# Editing an antibody against an OsmC family protein

The target was an OsmC family protein from Enterobacteriaceae, and the sequence used may be just one domain of it.

Target sequence: MLVASAASCYVMTLAAMMDARKLPEADITVETTLTGVLDAGLRIAHDVHIVFDEKASAEEIQRVEVLVESADSACMVGNLLRKGGVEVTVQGHLSV

The site was mostly helical. One stretch presented Ala16, Met17, Ala20 and Arg21, followed by Lys22 and Leu23 in a loop. Another supplied Glu59, Glu60, Arg63, Val66, Glu69, Ser70, Ser73 and Ala74.

The binder was an antibody Fv, made of heavy-chain and light-chain variable domains. Residues are numbered sequentially along each chain, rather than by an antibody convention.

Starting design: VH: QVQLQQWGAGLLKPSETLSLTCGVYGESFSGYYWSWVRQPPGKRLEWIGEIKSSGSANYHPSLKSRVTISLDMSKNQFSLNLTSVTAADTAVYFCARLDLSPREDPYPWGQGTLVTVSS VL: DIQMTQSPSFVSASVGDRVTITCRASQGIGKDLAWYQQKPGKAPKLVIYAADKLESGVPSRFSGSGSGTEFTLTISSLQPEDFATYYCQHDIFGVSFGQGTKLEIK

Every structure and outcome here was computed, and none was measured. Each new design was compared with the working design, meaning the best one up to that point.

## Light-chain Gly30→Ser and Lys31→Tyr

With light-chain Gly30→Ser and Lys31→Tyr together, predicted binding was weaker. Both positions lie in CDR-L1, where Gly30 had grazed the target's Ser70 and Ser73 and Lys31 had made no lasting contact. The pair added bulk and removed a positive charge, but the variant could not be placed reliably on the target, and neither edit could be singled out.

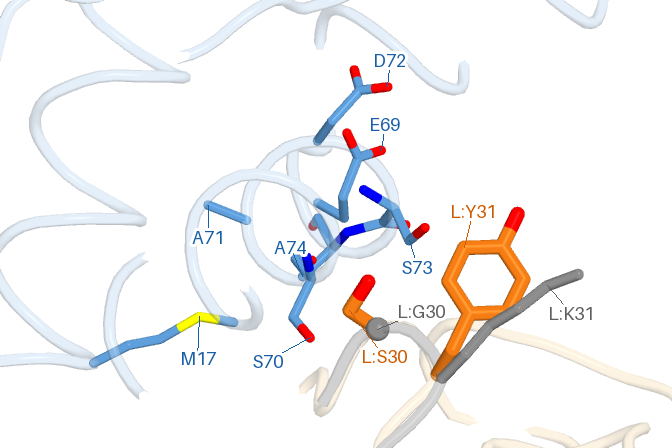
Light-chain Gly30→Ser and Lys31→Tyr laid onto the earlier pose near target Glu69, Ser70 and Ser73, with old side chains gray, new ones orange and target residues blue. Throughout, dashed lines are the polar contacts of just the one model drawn; only those that persist from model to model count as bonds in the text.

## Light-chain Phe93→Ser

The calculation disfavored light-chain Phe93→Ser. This CDR-L3 phenylalanine had rested against the target's Ala16, Met17 and Ala20, a nonpolar patch well suited to a broad aromatic ring. The serine variant had no dependable pose. A small polar side chain probably left that patch poorly covered.

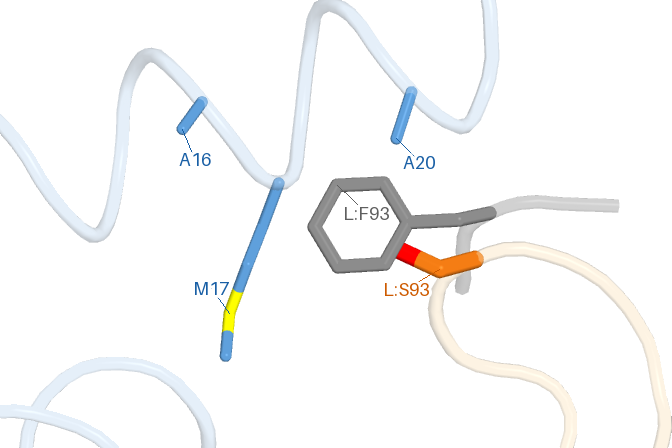
Light-chain Phe93→Ser beside target Ala16, Met17 and Ala20.

## Light-chain Ile92→Val

Light-chain Ile92→Val was expected to hurt. Ile92, also in CDR-L3, had packed against the target's Met17. Valine is similarly branched and nonpolar but one carbon shorter. Its position in the complex was uncertain, so the contacts did not explain why such a small trim mattered in this setting.

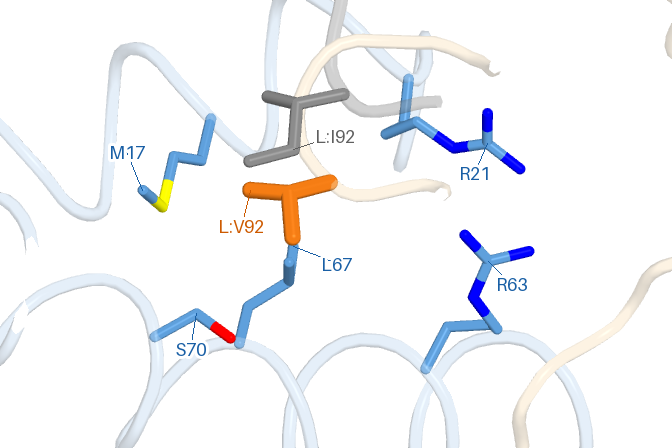
Light-chain Ile92→Val with target Met17, Arg21, Arg63, Leu67 and Ser70.

## Heavy-chain Asn58→Leu and light-chain Gly30→Ala

The modelled interface deteriorated when heavy-chain Asn58→Leu was combined with light-chain Gly30→Ala. Asn58, in CDR-H2, had formed a hydrogen bond to the target's Lys22, which a leucine side chain cannot do. Alanine added a methyl group where Gly30 had skimmed the target's Ser70 and Ser73. No trustworthy pose emerged, and either edit or both could have been responsible.

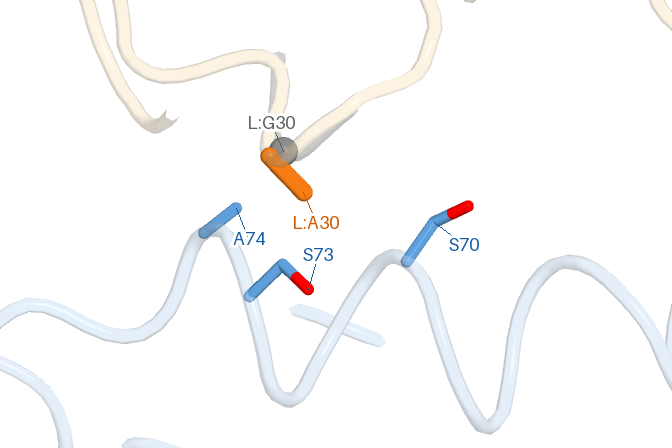
Light-chain Gly30→Ala laid onto the earlier pose, near target Ser70, Ser73 and Ala74.

## Light-chain Gly30→Ile

On its own, light-chain Gly30→Ile was predicted to be harmful. It put a branched aliphatic side chain where glycine had only brushed the target's Ser70 and Ser73. Isoleucine has no polar group to offer those serines, which may have counted against it, though the complex was too uncertain to confirm this.

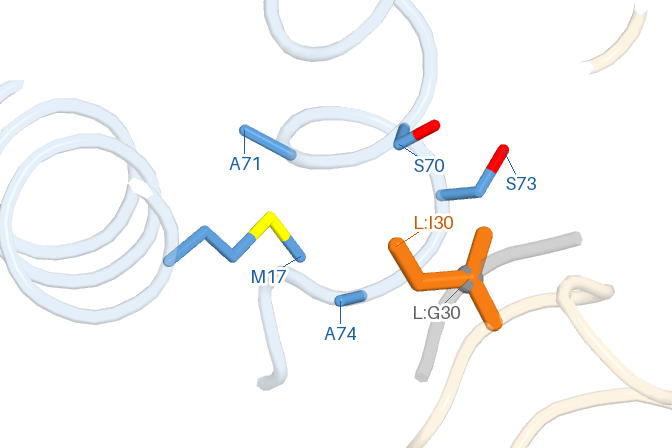
Light-chain Gly30→Ile with target Met17, Ser70, Ser73 and Ala74.

## Heavy-chain Glu50→Gln

Heavy-chain Glu50→Gln weakened predicted binding. Glu50, in CDR-H2, had formed a salt bridge with the target's Arg21, and the glutamine variant did not settle into a convincing pose. Because glutamine keeps roughly the same shape while dropping the charge, the comparison suggested that the charge itself mattered. The starting sequence remained the working design.

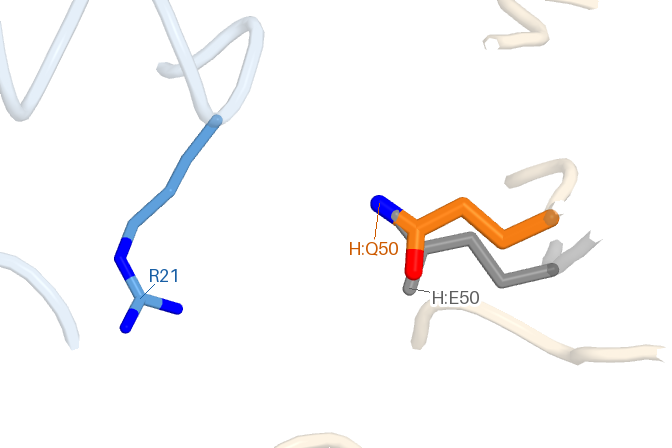
Heavy-chain Glu50→Gln opposite target Arg21.

## Light-chain Asp32→Asn

The modelled interface improved with light-chain Asp32→Asn. In CDR-L1, Asp32 had made a salt bridge with the target's Arg63 and a hydrogen bond to its Ser70. Asparagine kept the hydrogen bond and gave up the salt bridge.

The contacts alone did not explain the gain. However, heavy-chain Asp99 and light-chain Asp91 had also paired with Arg63 at the start, so a neutral amide may have eased crowding among negative charges. Asn32 entered the working design.

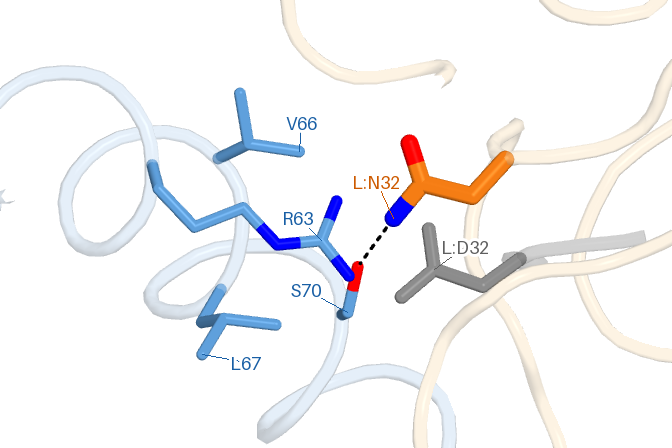
Light-chain Asp32→Asn among target Arg63, Val66, Leu67 and Ser70.

## Heavy-chain Tyr33→Ser

Predicted binding was much weaker after heavy-chain Tyr33→Ser. This CDR-H1 tyrosine had both packed against the target's Arg21 and hydrogen-bonded to its backbone. The serine variant lacked a credible pose. Serine retains a hydroxyl, but it probably had neither the reach for that bond nor the surface for that packing.

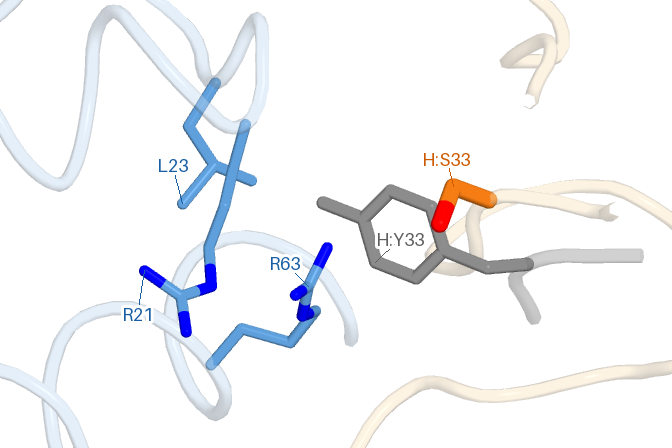
Heavy-chain Tyr33→Ser with target Arg21, Leu23 and Arg63.

## Light-chain Val95→Tyr

The calculation strongly disfavored light-chain Val95→Tyr. Val95, in CDR-L3, had made only glancing contact with the target's Arg21. A much larger ring might have crowded the binder residues gathered around that arginine, although without a reliable pose this remained a guess.

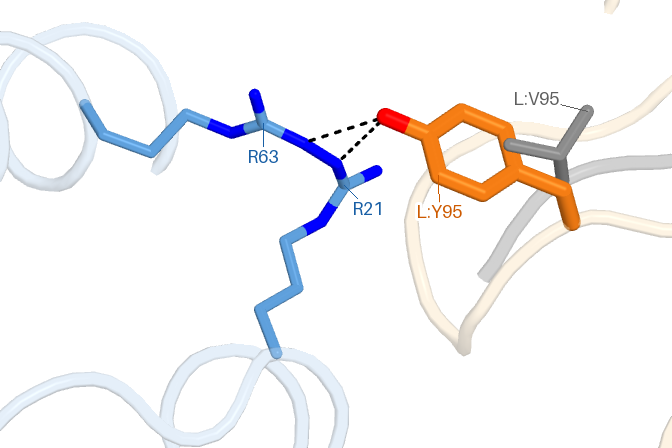
Light-chain Val95→Tyr near target Arg21 and Arg63.

## Heavy-chain Tyr33→His

Heavy-chain Tyr33→His was expected to hurt considerably. Histidine is aromatic and can form hydrogen bonds, yet it yielded no secure pose in place of tyrosine's packing and backbone bond at the target's Arg21. Its smaller ring and shorter reach probably could not serve both purposes.

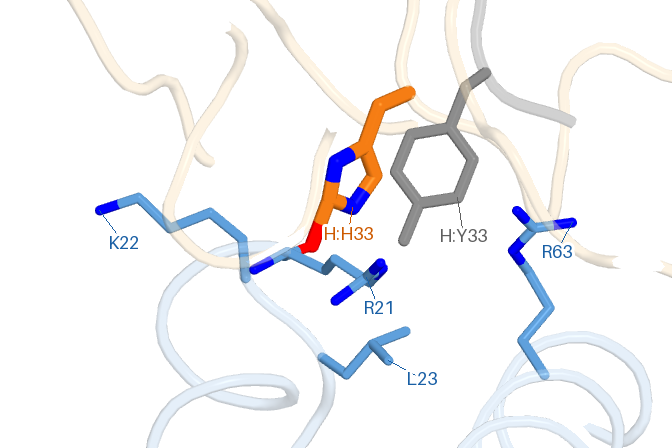
Heavy-chain Tyr33→His with target Arg21, Lys22, Leu23 and Arg63.

## Heavy-chain Asn58→Asp

Heavy-chain Asn58→Asp was predicted to be harmful. In the working design, Asn58 by now hydrogen-bonded to the backbone of the target's Ala20 and packed against its Lys22. Aspartate exchanged these contacts for a salt bridge with Lys22.

An asparagine amide can donate a hydrogen bond to a backbone carbonyl, whereas a charged aspartate cannot. The new ion pair apparently did not make up for what was lost, and Asn58 stayed.

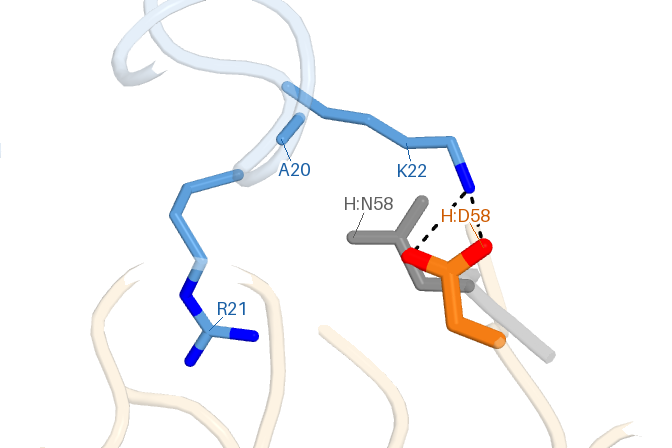
Heavy-chain Asn58→Asp beside target Ala20, Arg21 and Lys22.

## Light-chain Ile29→Asn and Gly30→Leu

The modelled interface deteriorated sharply with light-chain Ile29→Asn and Gly30→Leu. Ile29 had lightly touched the target's Ser70 and Ser73, while the backbone of Gly30 now hydrogen-bonded to Ser73. The variant could not be positioned with confidence. Light-chain position 29 often anchors CDR-L1 through a buried nonpolar side chain, so asparagine may have unsettled the loop, but its effect could not be separated from the leucine's.

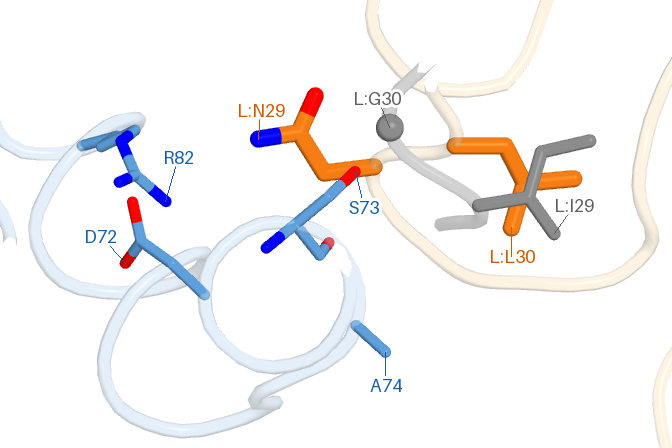
Light-chain Ile29→Asn and Gly30→Leu laid onto the earlier pose, near target Asp72, Ser73, Ala74 and Arg82.

## Heavy-chain Tyr33→Gln

Heavy-chain Tyr33→Gln left predicted binding far weaker. Glutamine offered a flexible polar arm in place of the ring that had lain against the target's Arg21 and the hydroxyl that had reached its backbone. The pose was again unresolved. Together with serine and histidine, this suggested that hydrogen-bonding ability was insufficient without tyrosine's size and shape.

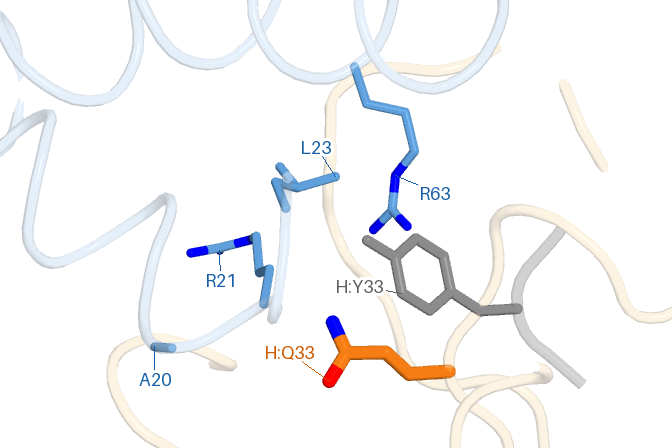
Heavy-chain Tyr33→Gln with target Ala20, Arg21, Leu23 and Arg63.

## Light-chain Gly30→Tyr

Predicted binding was stronger with light-chain Gly30→Tyr. Tyrosine preserved glycine's backbone hydrogen bond to the target's Ser73 and added packing against its Glu69 and Ser70.

There was evidently room for a large side chain here. A flat ring with a polar tip may have suited this polar helical face better than branched isoleucine, though isoleucine had been tried before Asn32 was in place. Serine, alanine and leucine had appeared only alongside other edits. Tyr30 joined Asn32 in the working design.

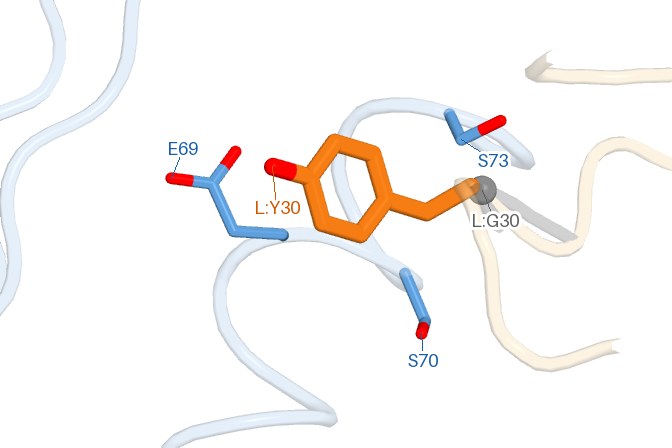
Light-chain Gly30→Tyr beside target Glu69, Ser70 and Ser73.

## Light-chain Ile92→Val and Gly94→Asp

The calculation favored light-chain Ile92→Val and Gly94→Asp together. Val92 packed against the target's Met17 as isoleucine had, and Asp94, like glycine, only grazed the target's Arg21. Meanwhile, light-chain Asp91 lost a salt bridge it had been making with Arg21.

These contacts did not account for the improvement. Extra negative charge near Arg21 might have helped, but Asp94 was never tried alone. Val92 had been disfavored by itself, before either CDR-L1 edit was adopted, so the credit belonged to the pair in this background. Both edits were carried forward.

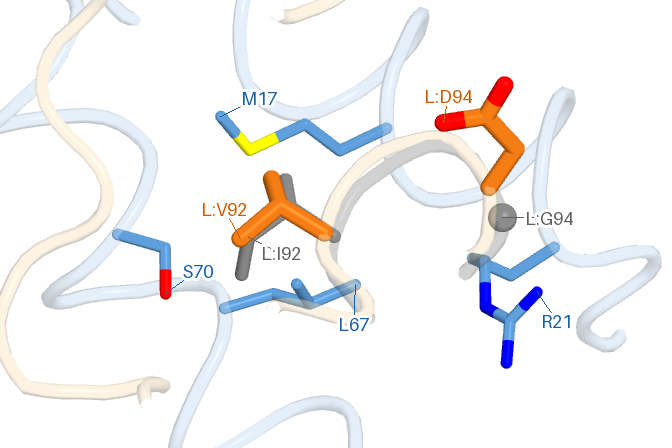
Light-chain Ile92→Val and Gly94→Asp with target Met17, Arg21, Leu67 and Ser70.

## The resulting design

The best design overall carried light-chain Gly30→Tyr, Asp32→Asn, Ile92→Val and Gly94→Asp, with the heavy chain unchanged. Its predicted binding was much stronger than that of the starting design, although the modelled interface was only moderately confident.

Final design: VH: QVQLQQWGAGLLKPSETLSLTCGVYGESFSGYYWSWVRQPPGKRLEWIGEIKSSGSANYHPSLKSRVTISLDMSKNQFSLNLTSVTAADTAVYFCARLDLSPREDPYPWGQGTLVTVSS VL: DIQMTQSPSFVSASVGDRVTITCRASQGIYKNLAWYQQKPGKAPKLVIYAADKLESGVPSRFSGSGSGTEFTLTISSLQPEDFATYYCQHDVFDVSFGQGTKLEIK

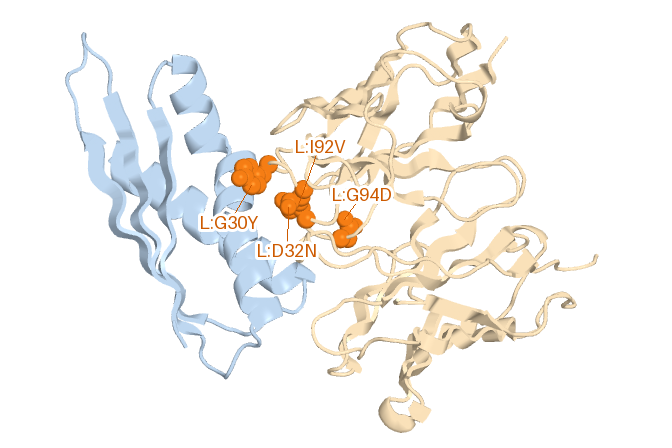
The whole final complex, with the target pale blue, the binder pale orange and side chains that differ from the start as orange spheres.

## What the predictions favored at this site

The target's Arg21 was the hub. The predictions favored tyrosine at heavy-chain position 33, to pack against it and bond to its backbone, and a negative charge at heavy-chain Glu50. Nearby, they preferred a neutral amide at heavy-chain Asn58 for the target's Ala20 and Lys22. Heavy-chain Lys52 also bridged to the target's Glu60, though it was never varied.

The target's Ala16, Met17 and Ala20 suited nonpolar cover from the ring of light-chain Phe93 and a branched side chain at light-chain position 92, where valine was favored only in company with Asp94. Around the target's Glu69, Ser70 and Ser73, the calculation preferred light-chain Tyr30 for packing and light-chain Asn32 for an uncharged hydrogen bond.

The predictions argued against replacing heavy-chain Tyr33 with smaller polar residues, neutralizing heavy-chain Glu50, shrinking light-chain Phe93 to serine, or putting isoleucine at light-chain position 30 or tyrosine at light-chain position 95. Nor did they reward every salt bridge: at both light-chain position 32 and heavy-chain position 58, asparagine was favored over an aspartate that formed one.